Nanobody design against a Shewanella DUF4144 domain-containing protein

Target sequence: MDNVHWPAIVQLHLHDELIYINTPQAWQDFLITDAIHLVTEDLLIDSSGQSYSFCQQANQHSLTPSGKLTVSQFIPVVQQFAQLQGHCCSSKLMFTSFEQGFAIIDQLD

Starting nanobody (both chains numbered sequentially): EVQLVESGGGLVQAGESLRLSCAASGSNVSRKLVGWYRQPPGKQREGVAAIFITGGTTYAESVKGRFAISKANAKNTVYLQMNSLRPEDTAVYYCKVFGTKNHYWGQGTQVTVSS

This is the structural model for those sequences.
């Protein structure tokens, strides 16, 4: 499935961290330099809420659809990342769409 | 504006050690994923090591056991300790900070390992 809705985030299973990926080009760049940091349990979550499993075979990386999140399932993902970033009001982060959630992540710097 | 300045590179003999520093401004490295990368002569840039927000680390297989990534949060600086250097470690070394909207690269520092 090549139709990832950008922007997307990489959810790092072992570290509860999110890596924001703006464009397909940024994803390709990430794979060249950073695939060594990924494990099979990591996910890519796109801006429509579709999640993808990460598969590495023969030094190639591919995405396989692995489920679709609801907004209610995505809220704690964003809250946890905000908390990890040191934001004091992370438990008050609420939104009703994936677009709103991604906008919040984009603003956490 | 986020700025990253690598330092500590130089010319060394095989088997020696170097410590690279990546001093950051405009971004707090204690709250960011930070990585070290290298570009060997005539080759594509490759990942070397990363340190996660939680403090966990990953390494490329070719450097595991020889290199160690760490950070000093009070100095807003990330280090790469490189031990038992080999000629194949010769490269320009870069640090990268993963911001939430942008990823930031330093300008690089040359490491040359002679036999």

All structures and binding outcomes here were computed, and none was measured in an experiment.

Round 1. Lys96Gln, in CDR3, sharply impaired predicted binding. The lysine had formed a salt bridge with Asp34 on a target helix, and the mutant could not be placed reliably on the target. Glutamine can hydrogen-bond but carries no charge, which suggested that the charge pair anchored the interface.

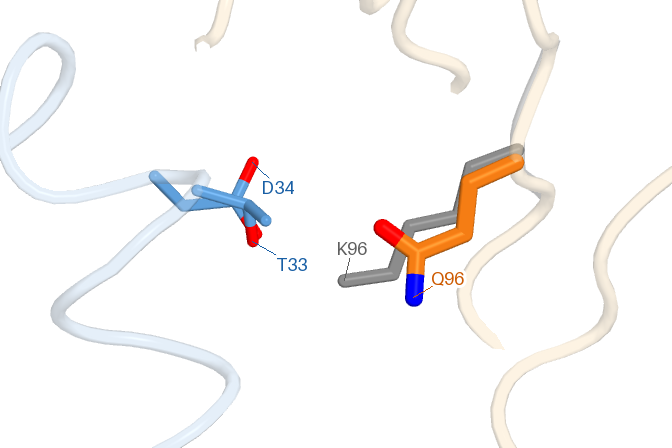
Lys96Gln beside target Thr33 and Asp34, with the old side chain gray, the new one orange and target residues blue. Dashes in these pictures mark polar contacts in a single prediction; the text goes by what most predictions agree on, which may be fewer bonds.

Round 2. Lys96His with Lys101Arg, both in CDR3, was predicted to fall far below the working design and gave no dependable complex. Lys101 had packed against target Asp106 and hydrogen-bonded through its backbone to target Asn22. Histidine, short and mostly neutral, probably could not replace the Lys96 salt bridge, though the two effects were not separated.

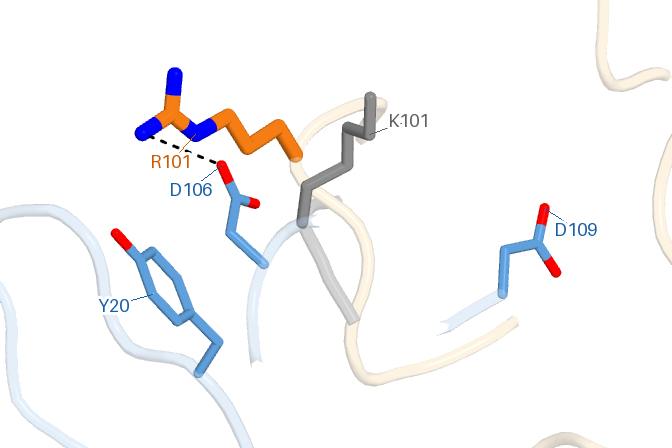
Lys101Arg with target Tyr20, Asp106 and Asp109.

Round 3. With Arg31Lys, in CDR1, predicted affinity held steady. Both side chains only grazed target Leu84, Gln85 and Gly86, so swapping positive charges apparently mattered little. Elsewhere, binder Thr100 gained packing against target Asp106, while binder His103 lost its hydrogen bond to the target's Tyr20 backbone.

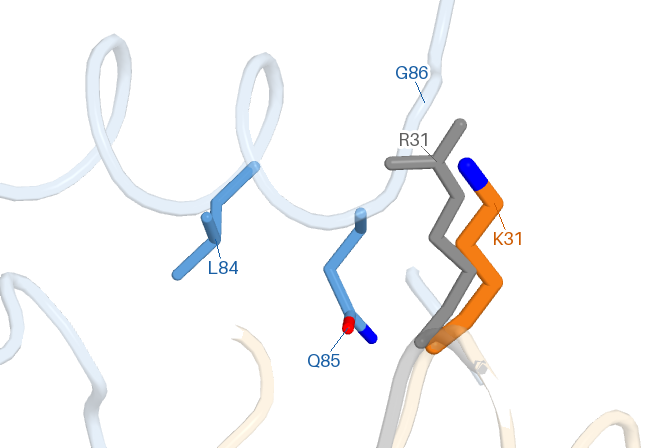
Arg31Lys with target Leu84, Gln85 and Gly86.

Round 4. The binder bearing Arg31Asn and Phe52Asn was predicted to bind far worse than the working design, and its placement was uncertain. Arg31 had been peripheral, whereas Phe52, in CDR2, had lain against target Leu12, His15 and Glu17. Replacing that broad ring with a small polar amide was the likelier cause, but neither mutation was tried alone.

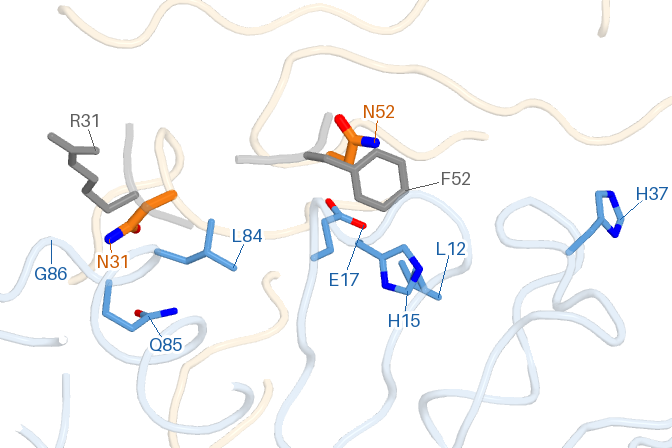
Phe52Asn and Arg31Asn with target Leu12, His15, Glu17, Leu84 and Gln85.

Round 5. Against the working design, the CDR1 mutation Lys32Arg tied on predicted affinity. Arginine kept the salt bridge to target Asp109 and added some packing against it. Either positive side chain seemed to suit this carboxylate.

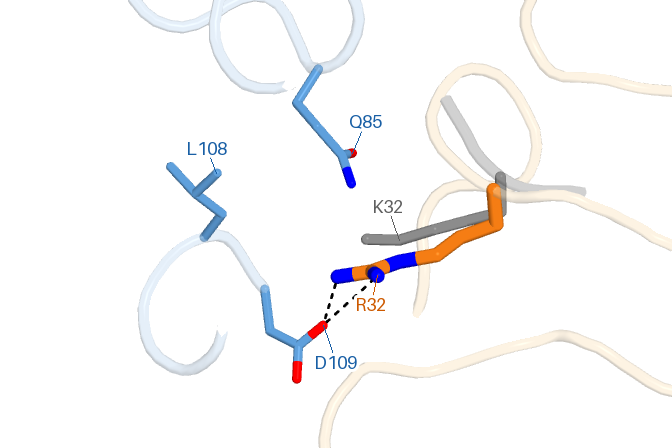
Lys32Arg with target Gln85, Leu108 and Asp109.

Round 6. Thr54Ala, in CDR2, was likely a wash in the model. Threonine had packed against and hydrogen-bonded to target His15, with a backbone bond to target Glu17. Alanine merely brushed Glu17, so those contacts appeared dispensable.

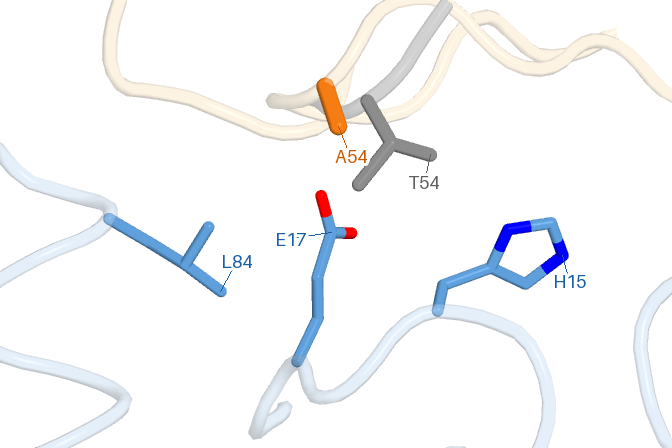
Thr54Ala with target His15, Glu17 and Leu84.

Round 7. Thr58Ser, in CDR2, improved predicted binding and gave a new working design. Serine kept the hydrogen bond to His37 on a target helix and also packed against it. Removing threonine's methyl group may have allowed a closer fit while preserving the hydroxyl.

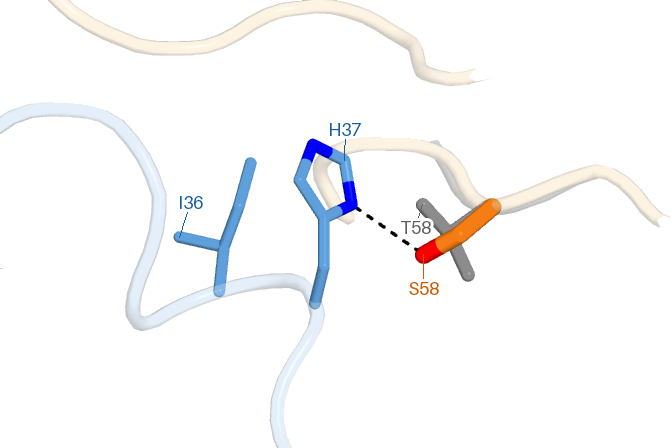
Thr58Ser with target Ile36 and His37.

Round 8. The model placed Thr54Arg level with the working design. The long side chain traded a hydrogen bond to target His15 for packing on target Leu84. Binder Thr100 gained contact with target Ile105 but lost a bond to the target's Asp106 backbone. Position 54 again looked tolerant, and threonine stayed.

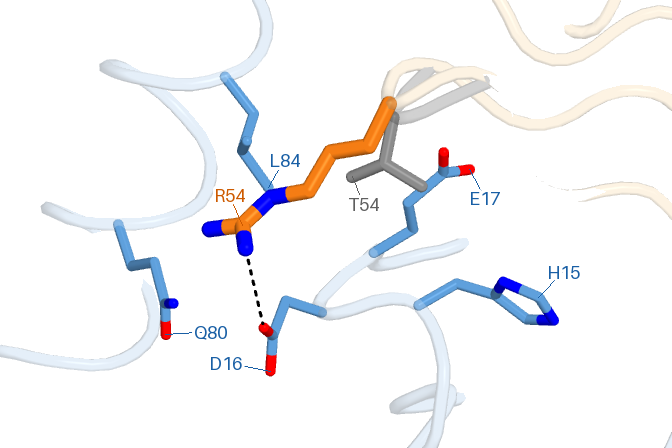
Thr54Arg with target His15, Glu17 and Leu84.

Round 9. With Ser58Ala, predicted affinity declined steeply. Alanine kept neither the hydrogen bond nor the packing with target His37, pointing to the hydroxyl as the useful group. Binder Thr100 also lost its bond to target Asp106, but that had happened without cost in round 8.

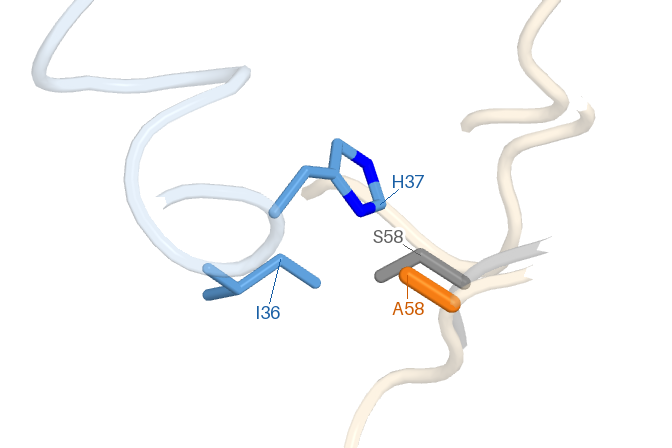
Ser58Ala with target Ile36 and His37.

Round 10. The binder bearing Lys96His and Phe98His was predicted to bind much more weakly, with no reliable binding position. These CDR3 mutations removed the lysine paired with target Asp34 and put a polar ring where phenylalanine had packed against hydrophobic target Ile19 and Phe30. Either could have hurt, and losing Lys96 alone had already been costly.

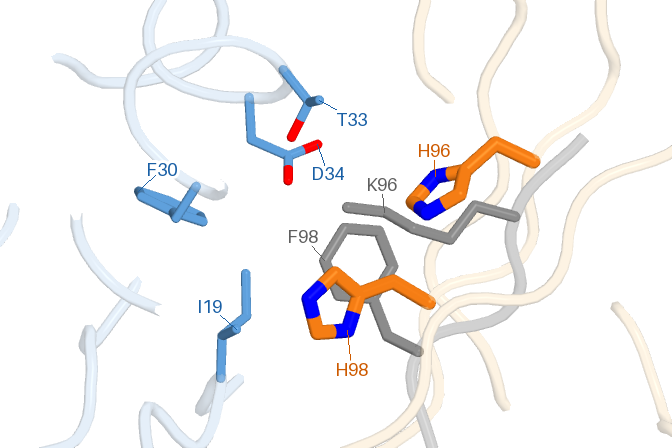
Phe98His and Lys96His with target Ile19, Phe30, Thr33 and Asp34.

Round 11. Against the working design, Phe52Tyr lost on predicted affinity. The ring still lay against target Leu12, His15 and Glu17, although binder Thr100 lost contact with target Leu108. The added hydroxyl gained no hydrogen bond and may have been awkward to accommodate, but the contacts gave no clear explanation.

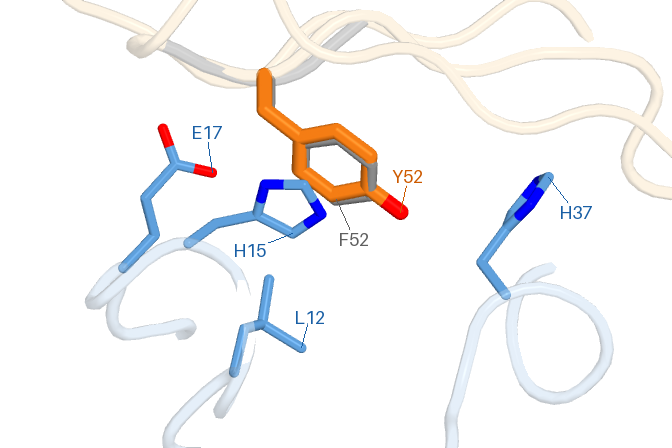
Phe52Tyr with target Leu12, His15, Glu17 and His37.

Round 12. Ser58Gly was likely a setback in the model. Glycine lost the hydrogen bond and scarcely reached target His37, again implicating the hydroxyl. Binder Phe52 gained packing on that histidine, perhaps explaining why glycine cost less than alanine. Binder Thr100 shifted as in round 8.

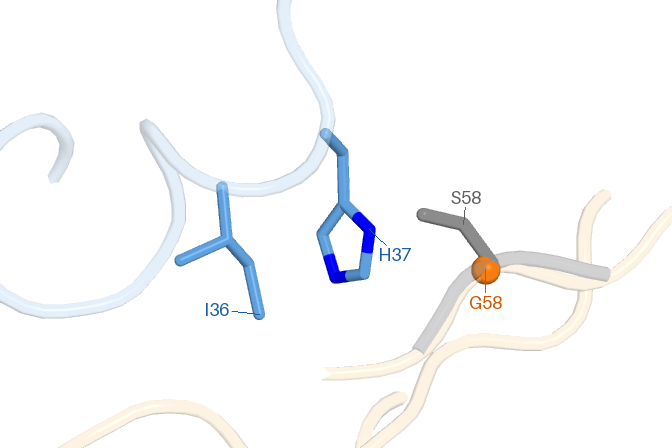
Ser58Gly with target Ile36 and His37.

Round 13. Gly99Asn, in CDR3, strengthened predicted binding and joined Ser58 in the working design. Glycine had made no lasting contact, whereas asparagine packed against Asp109, the target's last residue. A small polar side chain plausibly suited this charged spot, outweighing the loss of binder Thr100's contact with target Leu108.

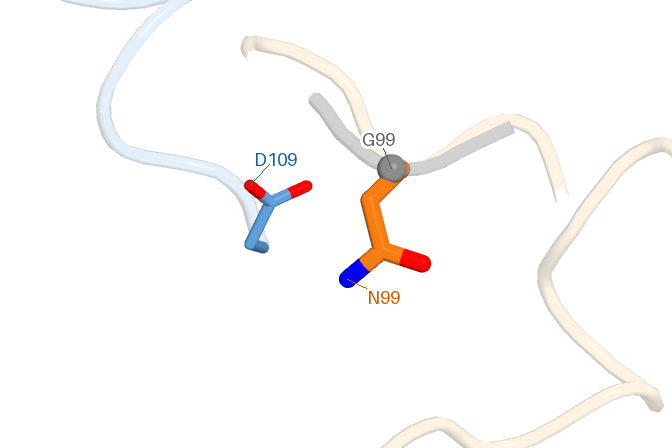
Gly99Asn with target Asp109.

Round 14. The model placed Asn99Pro far below the working design. Proline hardly met target Asp109, and binder Thr100 lost a hydrogen bond to it. Binder Arg31 and Lys32 also lost hydrogen bonds they had by then formed with target Gln85, while binder Phe98 gained packing on target Asp34. Proline's rigid backbone may have distorted CDR3 and disturbed neighboring CDR1.

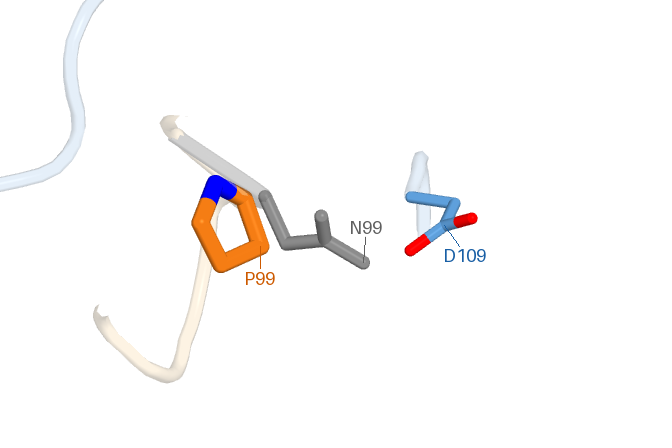
Asn99Pro with target Asp109.

Round 15. With Arg31Lys, now on the newer working design, predicted affinity was about unchanged. Arginine had packed against target Gln85 and made two kinds of hydrogen bond to it, through its backbone and its side chain. Lysine kept only the packing, so those bonds apparently contributed little.

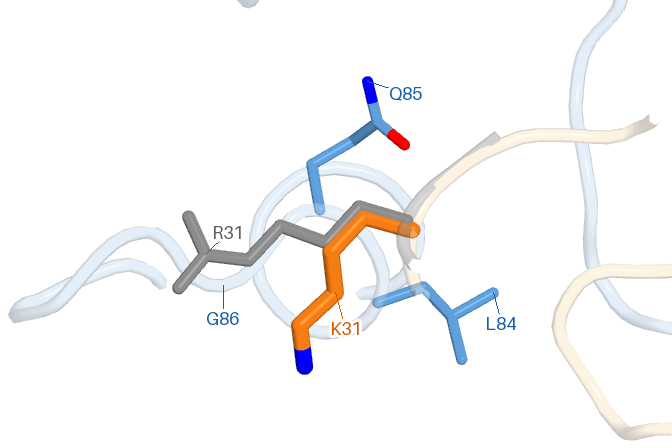
Arg31Lys with target Leu84, Gln85 and Gly86.

Round 16. The binder bearing Ala50Phe and Asn99Val was predicted to bind less well. In CDR2, phenylalanine extended alanine's contact with target His37 to target Asp34, while valine largely gave up asparagine's packing on target Asp109. Binder Thr54 exchanged packing on target His15 for a backbone bond to target Glu17. Either a bulky ring near the Asp34 salt bridge or a nonpolar group beside Asp109 could have been responsible.

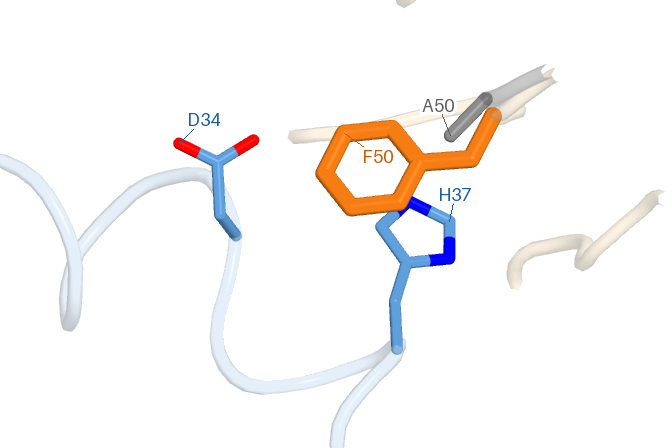
Ala50Phe with target Asp34 and His37.

Round 17. Against the working design, Ala50Leu with Thr54Arg won on predicted affinity, and both were kept. Leucine packed against target His37 as alanine had, perhaps filling the space more fully. Arginine replaced threonine's contacts with target His15 by a bond to that residue's backbone, bonded through its own backbone to target Glu17, and packed on target Leu84. Thr54Arg had been neutral on an earlier design, but leucine was never tried alone, so the gain belonged to the pair.

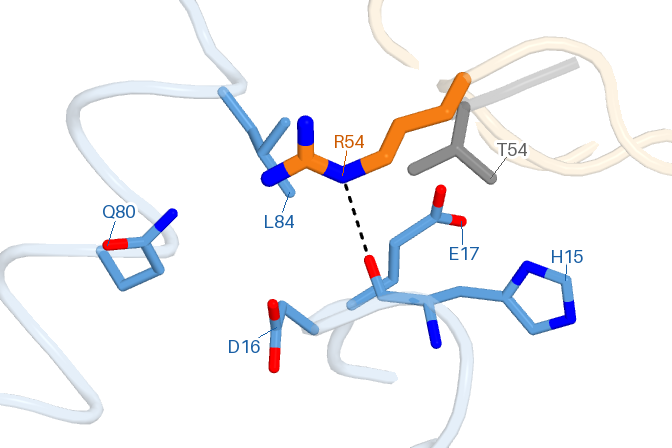
Thr54Arg with target His15, Glu17 and Leu84.

The best design overall carried Ala50Leu, Thr54Arg, Thr58Ser and Gly99Asn. It was predicted to bind far better than the starting nanobody, with a confidently modelled interface.

Final sequence: EVQLVESGGGLVQAGESLRLSCAASGSNVSRKLVGWYRQPPGKQREGVALIFIRGGTSYAESVKGRFAISKANAKNTVYLQMNSLRPEDTAVYYCKVFNTKNHYWGQGTQVTVSS

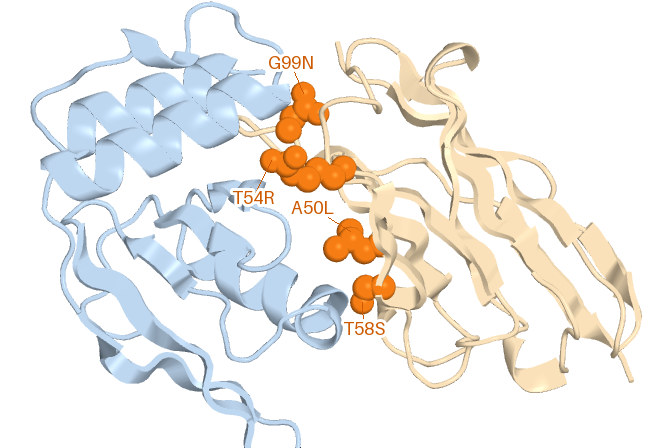
The final complex, with the target pale blue, the binder pale orange and the side chains that differ from the start as orange spheres.

On the target helix carrying Asp34 and His37, the predictions favored lysine at binder position 96 for the salt bridge and a small hydroxyl at 58, with serine ahead of threonine. Leucine at 50 was favored in combination with arginine at 54. They also supported keeping phenylalanine at 52, against target Leu12, His15 and Glu17, and at 98, against target Ile19 and Phe30, although 98 was never changed alone.

Around target Asp109, the predictions favored asparagine at binder position 99 and accepted lysine or arginine at 32. Binder Thr100 hydrogen-bonded there too, and framework Tyr37, Gln44 and Gly47 met the target's helix at Ile32 to Asp34, but none of these was mutated. Binder position 54 tolerated small and long side chains, and 31 took either positive residue. The changes to avoid, by these predictions, were losing the charge at 96, removing the hydroxyl at 58, adding a hydroxyl at 52, placing proline at 99, and combining phenylalanine at 50 with valine at 99.